# Side-chain replacements in a minibinder against Craniofacial development protein 2

## The starting interface

The target was Craniofacial development protein 2 from Ditrysia, possibly a single domain of it, and the binder had 80 residues. All structures and binding outcomes described here were computed, and none came from an assay.

Target sequence: MGQTPGKHGVGFLVKKYLAKHIIGFYGVSERIALLNIKLPEYKDPWTIIQIYSPTEQAETETMSQFYQELNKTLQTYAHKNAIVMGDFNGQIGERQWDEDAIIGPFTYSSKPRSRNGKMLAGFAMENNLTILNTMFKKNKNRMWTWLSPDGKSKNQIDFIMSNKP

Starting design: MDDKYVVFSKNANTLAILTFDDEVAEKIEEFLEQLLKEGKIIGFRQYEIDLKSDKSEKVLRAFMTRLNSDVSVKAFISLS

Computed backbone of the complex, before any changes:
Amino acid sequence: MGQTPGKHGVGFLVKKYLAKHIIGFYGVSERIALLNIKLPEYKDPWTIIQIYSPTEQAETETMSQFYQELNKTLQTYAHKNAIVMGDFNGQIGERQWDEDAIIGPFTYSSKPRSRNGKMLAGFAMENNLTILNTMFKKNKNRMWTWLSPDGKSKNQIDFIMSNKP
Amino acid sequence: MDDKYVVFSKNANTLAILTFDDEVAEKIEEFLEQLLKEGKIIGFRQYEIDLKSDKSEKVLRAFMTRLNSDVSVKAFISLS
């Protein structure tokens, strides 16, 4: 059960002085939200997409529908500077021979690539997105993994992607 | 006059909190750590993202968290 224990959906929170630079917001679904922000220092707007992917327990068709919607969101609302971030709920494992443009050396996983991992890697490849949190050995283990109360949630299932590495 | 937060969502429990200001980011981190201790979130993730162009390089700080079902966004932002 547990389908509706409370609120659903993804969203953004910003200080009011930053909100005046936001030129668009689209709550595409409970799993996809998008902000377009025009910063005075930049010629073009930046698109920031937050996602919350279905889990590995979901049917493959549900995952396919999620990525179809995400691709349409990019095509419909995104400007050329884009960030896609959030909980992709998948394991990317080690990068493969043709993935150097999108996946860096720091994948932090001993697990093989999962079904969701294959799909997120394909999505990144398809859209020329670099998975930024695999590109640098930075940040002593705080930013991508947090301990659950029982100390067991150490997998990297959240990612930041950008087409402007 | 206006250090309040603006919410862009319909009814979200999964939030990205965005700022370019390091002092604001420190306050957000402190606040999220307190919520974690109080059990109002189960964790949070912090990202630093360089927004590069030919002429500019700002750092976007993004805090990703999920509110427990009994925590409202309004109560959350009134504490920050």
């Amino acid at each position: 059960m547990g389908q509706t224990p409370g609120k659903h959906g993804v969203g953004f929170l910003v200080k009011k002085y930053l909100a005046k630079h936001i030129i668009g917001f689209y709550g595409v679904s409970e799993r996809i939200a998008l902000l377009n922000i025009k910063l005075p220092e930049y010629k073009d707007p930046w698109t920031i997409i937050q996602i919350y992917s279905p889990t590995e327990q979901a049917e493959t068709e549900t995952m396919s529908q999620f990525y179809q919607e995400l691709n349409k969101t990019l095509q419909t609302y995104a400007h050329k500077n884009a960030i896609v971030m959030g909980d992709f709920n998948g394991q990317i494992g080690e990068r493969q021979w043709d993935e150097d443009a999108i996946i860096g050396p720091f994948t932090y996983s001993s697990k093989p690539r999962s079904r969701n991992g294959k799909m997120l890697a394909g999505f990144a490849m398809e859209n020329n997105l670099t998975i930024l949190n695999t590109m640098f050995k930075k940040n002593k283990n705080r930013m991508w993994t947090w301990l659950s109360p029982d100390g067991k949630s150490k997998n990297q299932i959240d990612f930041i992607m950008s087409n402007k590495p | 006059m206006d250090d309040k937060y603006v919410v862009f969502s319909k009814n979200a429990n999964t939030l990205a909190i965005l700022t370019f200001d390091d002092e604001v980011a420190e306050k957000i981190e402190e606040f999220l750590e307190q919520l974690l201790k109080e059990g109002k979130i189960i964790g949070f993730r912090q990202y630093e993202i360089d927004l590069k162009s030919d002429k500019s390089e700002k750092v976007l700080r993004a805090f990703m968290t999920r509110l427990n079902s009994d925590v409202s966004v309004k109560a959350f932002i009134s504490l920050s």

The binder's first two strands ran along the target's G9–K16 segment, joined to it by backbone hydrogen bonds. Binder F8 lay against a hydrophobic patch that included target I22, F25 and L35. Strands 3 and 4 covered a second surface stretching from target Y42 past M85 to D158. Each design was built from the best so far, the working design, and compared with it.

## The sheet and its flanking loops

The first design combined S56F and A62E. Loop residue S56 had touched target Y42 and hydrogen-bonded to the E41 backbone, while A62 in strand 4 lay against target M85. Predicted affinity fell sharply, and no reliable complex emerged. Losing the hydroxyl or placing a charge against methionine could each have been responsible.

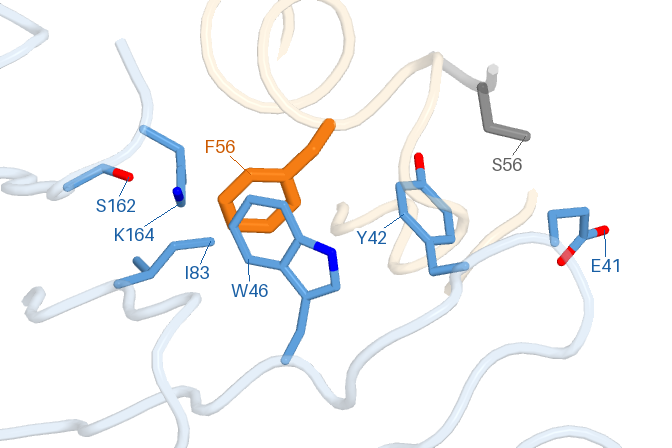
S56F overlaid on the earlier pose near target E41 and Y42, with old side chains gray, new ones orange and target residues blue. The close-ups each come from a single predicted structure, whose polar contacts are dashed; the text counts only contacts that most of the models share.

S9E came with Y47F. Loop residue S9 had grazed target V10, G11 and F25; Y47 in strand 3 had contacted target M143 and I160 and hydrogen-bonded to D158. Against the working design, predicted binding was far weaker, with no dependable pose. Phenylalanine cannot make that hydrogen bond, and glutamate may have suited its nonpolar neighbors poorly.

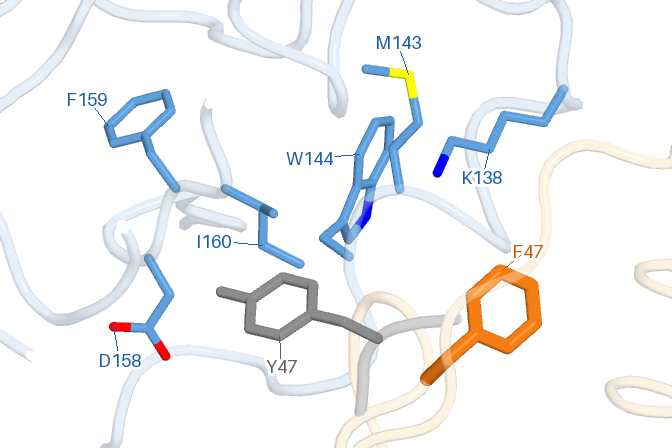
Y47F beside target M143, D158 and I160.

L15Q and D21S replaced a strand 2 leucine resting on target G11 and a loop aspartate at the edge of target Y17. They pushed predicted binding steeply downward and left the binder's placement uncertain. A polar amide may have been a poor substitute for leucine along the paired strands.

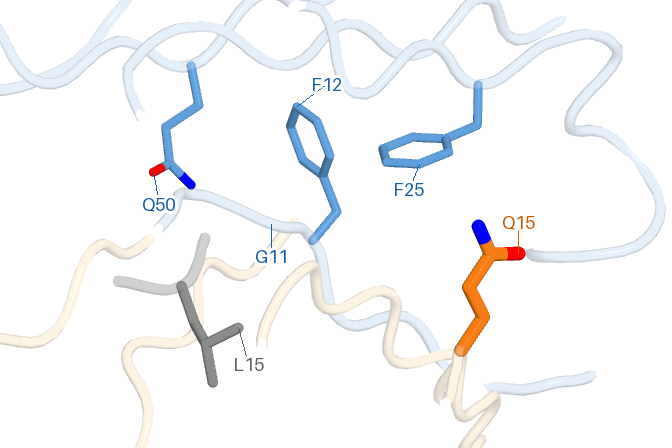
L15Q overlaid on the earlier pose near target G11, F12 and F25.

The next design carried D3E and I17T. The backbone of loop residue D3 had hydrogen-bonded to target K15, and I17 in strand 2 had lain against target L13. Predicted affinity dropped. E3 lost the hydrogen bond and only brushed target K16, while T17 still reached L13. Binder T14, A16 and R45 lost contact with target V10, Q50 and W146, respectively, suggesting a wider loosening.

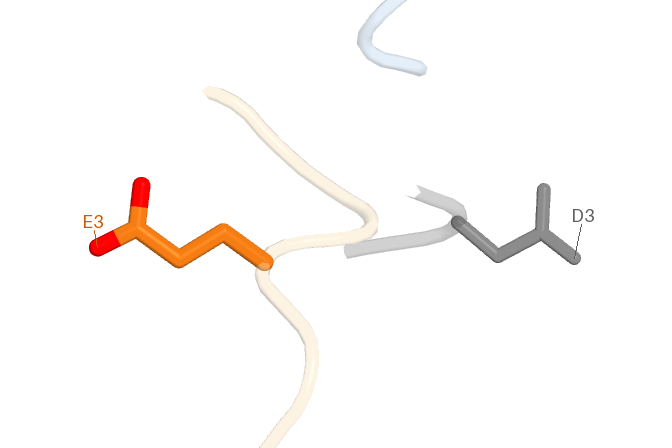
D3E, with the earlier binder overlaid on the new pose and no target residue near enough to draw.

## The first hairpin and the surface around target Y42

A12P was paired with K52P. A12, in the loop between strands 1 and 2, had touched target V10, and K52 in strand 3 had skimmed target Y42, W46 and P165. This design was predicted to bind more strongly and became the working design. P12 now met target G11, and P52 settled against target W46. Binder L18 gained target I48, while binder L15 left G11. Proline restricts the backbone and may have favored the bound shape at either site.

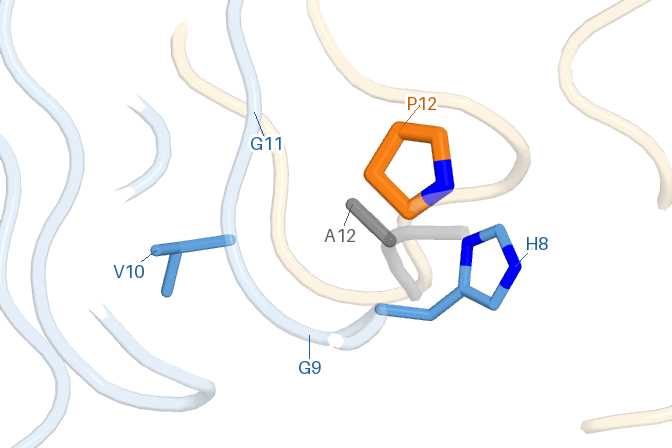
A12P beside target G9, V10 and G11.

D3K and Y5W changed the residue bonded to target K15 and a strand 1 tyrosine lying across target L13, V14 and K15. Together they drove predicted binding far down, and the complex could not be modelled reliably. A lysine near target K15 and K16 may have been repelled, although this design could not separate that from the larger ring's effect.

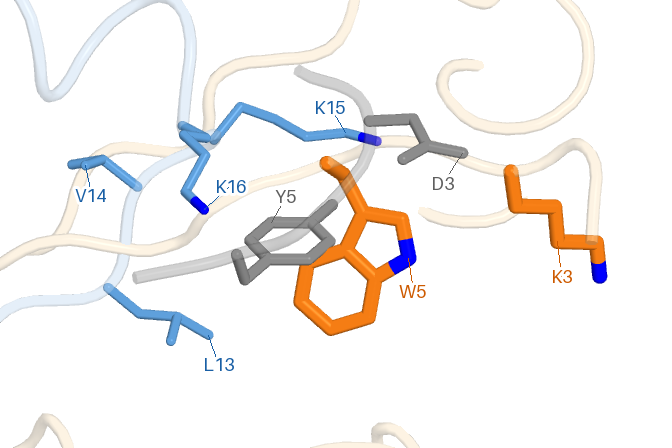
Y5W and D3K overlaid on the earlier pose along target L13–K16.

S9Y and S53I replaced two loop serines, the first near target V10 and the second against target Y42. Predicted affinity was much lower, without a trustworthy pose. Either larger side chain may have crowded its loop.

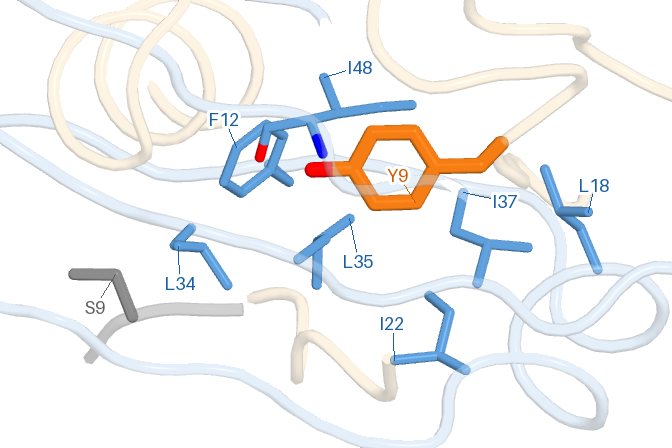
S9Y overlaid on the earlier pose near target F12, I22 and L35.

V6W came with L60T. V6 in strand 1 had paired with the backbone of target V14 and touched K16 and A19; L60 in strand 4 had been seen against target I48. Modelled binding was far weaker than for the working design, and no clear arrangement was found. Tryptophan may have been too bulky for the strand pairing, or threonine too small and polar.

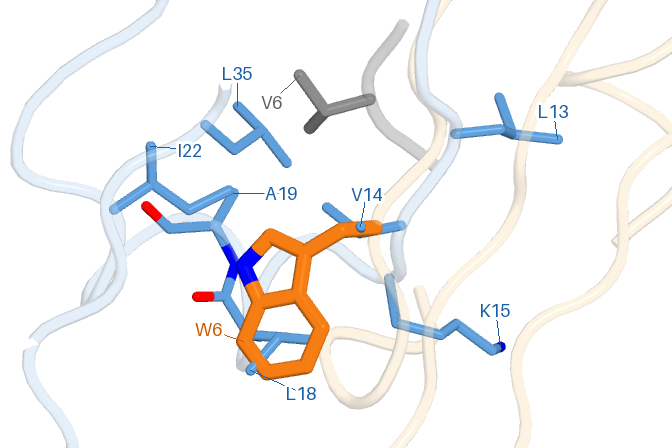
V6W overlaid on the earlier pose near target V14, L18 and A19.

## The region around target D158 and D87

Y47L and E48W altered neighbors in strand 3. In the working design, Y47 rested on target I160, and E48 had no consistent partner. The pair sent predicted binding sharply downward, leaving no credible pose. Leucine may have covered I160 less well than a ring, or tryptophan may have disturbed the strand.

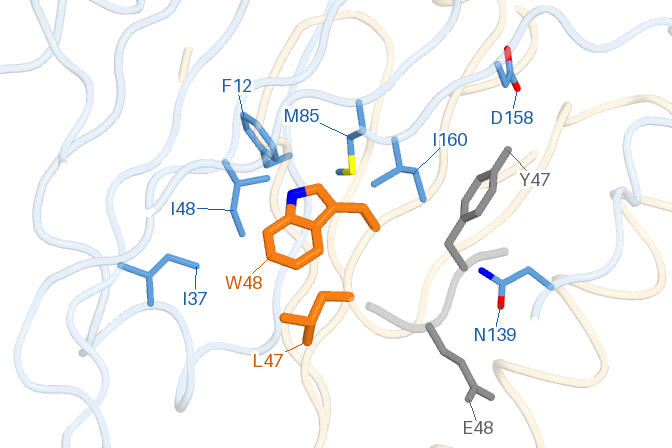
Y47L and E48W overlaid on the earlier pose near target M85, D158 and I160.

R45K and L51I also lay in strand 3. R45 had formed a salt bridge with target D158, while L51 had touched target Y42 and W46 and bonded to Y42 through its backbone. Predicted affinity fell steeply. Yet K45 and I51 kept all these interactions, and binder P12 gained target V10, so the contacts did not explain the loss.

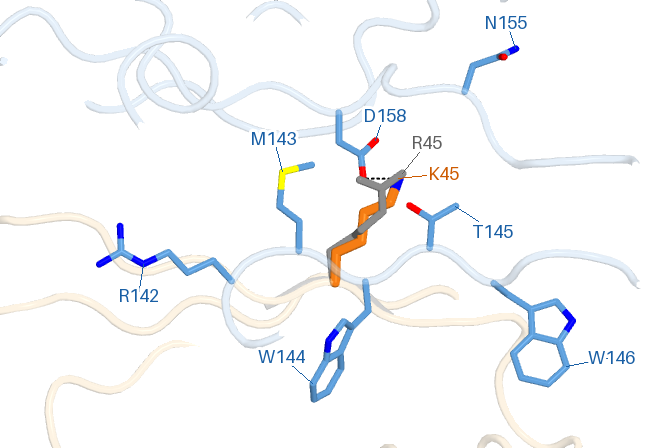
R45K beside target W146 and D158.

Y5W returned, this time with T14R. Y5 had covered target L13–K15, and T14 in strand 2 had made backbone hydrogen bonds with target G9 and G11 and touched V10. Predicted binding was stronger, and this became the working design. W5 and R14 kept those contacts, and R14 also reached target Y52 and formed a salt bridge with D87. Binder R66 left Y52, while binder M1, D2 and P12 gained packing against target Y17, K16 and V10, respectively.

The salt bridge was a plausible source of the gain, though neither replacement was tried alone. Because tryptophan was accommodated here, D3K became the likelier cause of the earlier loss.

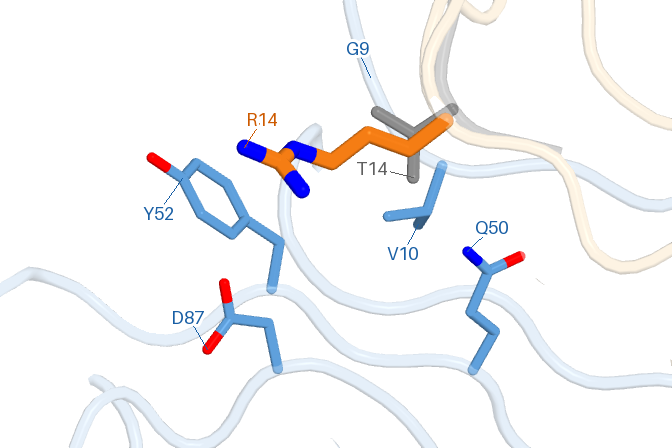
T14R beside target V10, Y52 and D87.

Q46E and D70G changed a strand 3 glutamine touching target R142 and a loop aspartate with no regular target contact. They left predicted binding about where it was and were not kept. Neither new residue held a contact, despite the opposite charges of E46 and R142. Binder N11 gained hydrogen bonds to target H8 while N13 lost one to target G9, changes that may have offset each other.

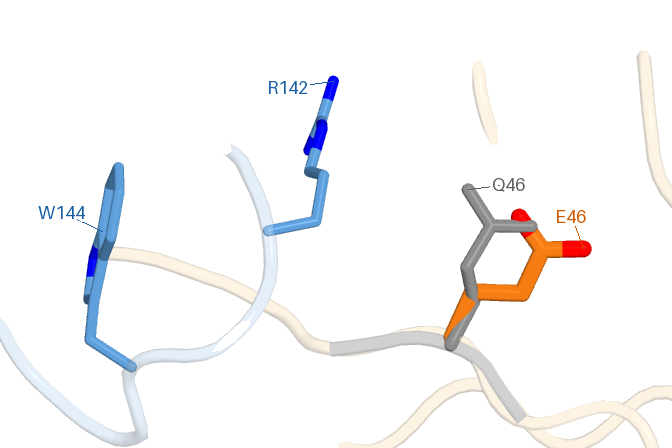
Q46E beside target R142 and W144.

## The loops facing target Y17 and W146

D21E and S69E were both in loops, where D21 had grazed target Y17 and S69 had no stable partner. Predicted affinity was essentially flat, and the working design stayed. The longer E21 packed against Y17 as binder M1 lost it, apparently trading one contact for another. E69 remained unengaged.

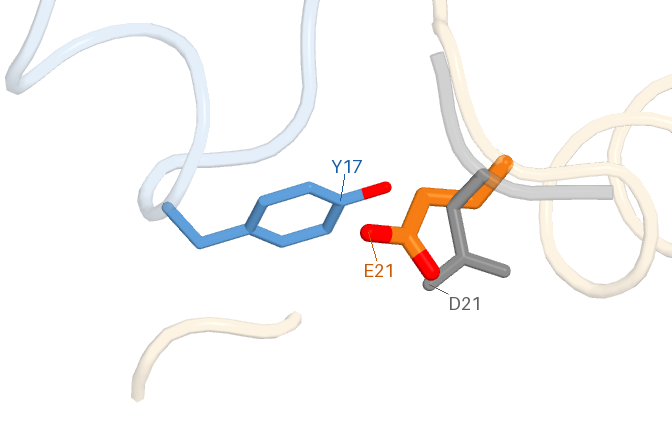
D21E beside target Y17.

W5F and I42K replaced the ring over target L13–K15 and a loop isoleucine against target W146. Relative to the working design, predicted binding was much weaker, with the pose unresolved. Phenylalanine offers less surface than tryptophan, and lysine may have been a poor substitute for a branched hydrophobic residue.

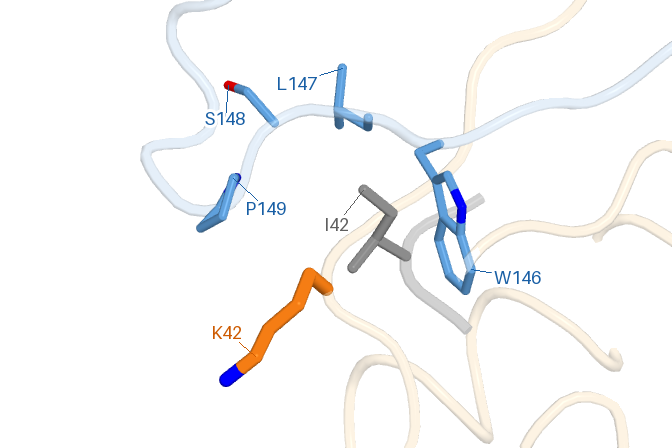
I42K beside target W146 and L147.

G43S was combined with Y47F. Loop residue G43 had lightly touched target W146, and Y47 had lain on target I160. The pair pushed predicted binding far downward, and no convincing complex formed. Y47 was not bonded to D158 in the working design, so loss of that bond could not readily explain this result. The loop may have needed glycine's flexibility.

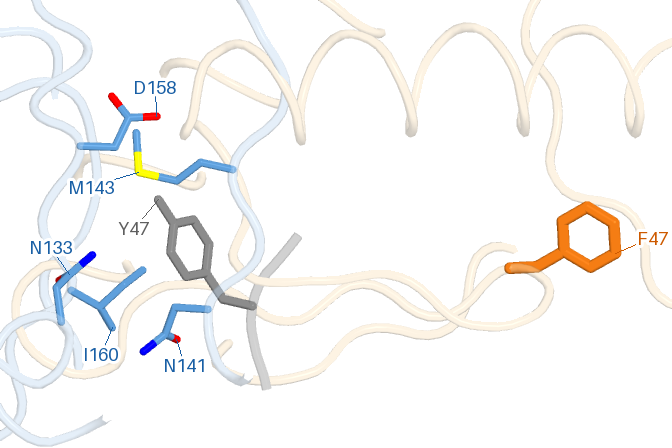
Y47F overlaid on the earlier pose near target M143, D158 and I160.

F20L was also tried with G43S. Loop residue F20 had rested on target L18 and L39, and G43 bordered target W146. Predicted affinity dropped heavily, and the binder could not be placed with confidence. The shared serine was a reasonable suspect, but leucine may also have underfilled the phenylalanine's site.

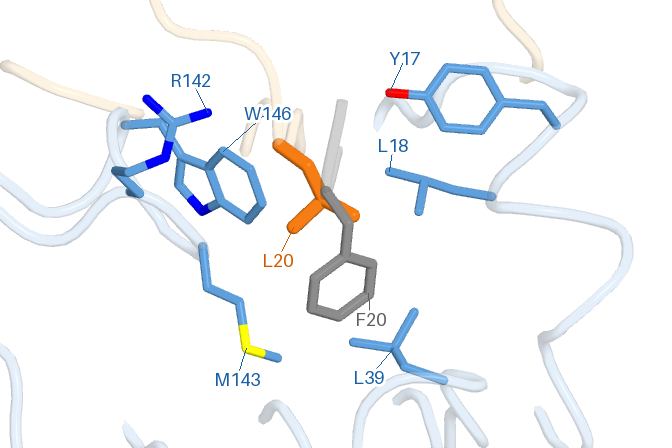
F20L beside target L18 and L39.

## The final interface

The best design carried Y5W, A12P, T14R and K52P. It was predicted to bind better than the starting design, with a confidently modelled interface.

Final design: MDDKWVVFSKNPNRLAILTFDDEVAEKIEEFLEQLLKEGKIIGFRQYEIDLPSDKSEKVLRAFMTRLNSDVSVKAFISLS

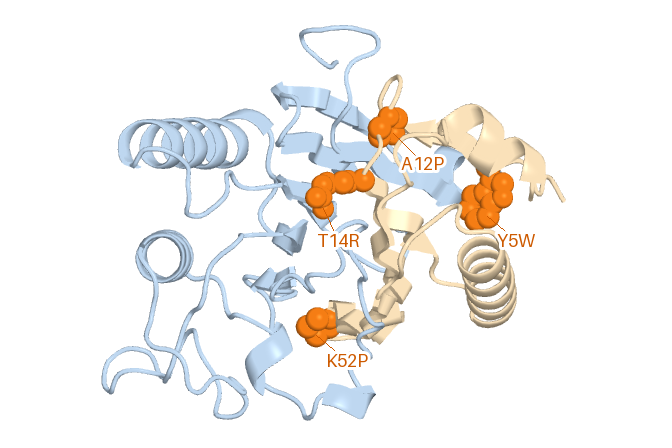
The whole final complex, with the target pale blue, the binder pale orange and side chains that differ from the start as orange spheres.

The predictions favored a binder that paired with the target's G9–K16 backbone through positions 4, 6, 8, 13, 14, 16 and 18. They favored tryptophan at 5 over target L13–K15, arginine at 14 reaching target D87, and prolines at 12 and 52, each supported only as part of a pair. The best design also kept hydrophobic V6, F8, I17, L18, F20, I42, I49 and L51, along with Y47 against target I160. Binder D2, R45 and K58 supplied charges complementary to target K16, D158 and E41.

The predictions argued against added bulk at binder positions 6, 9, 43, 53 and 56, polar residues at 15, 17, 42, 60 and 62, lysine at 3, and any tested substitute for Y47. These cautions remained tentative because every replacement had a partner. The changes tried at 21, 46, 69 and 70 made little predicted difference.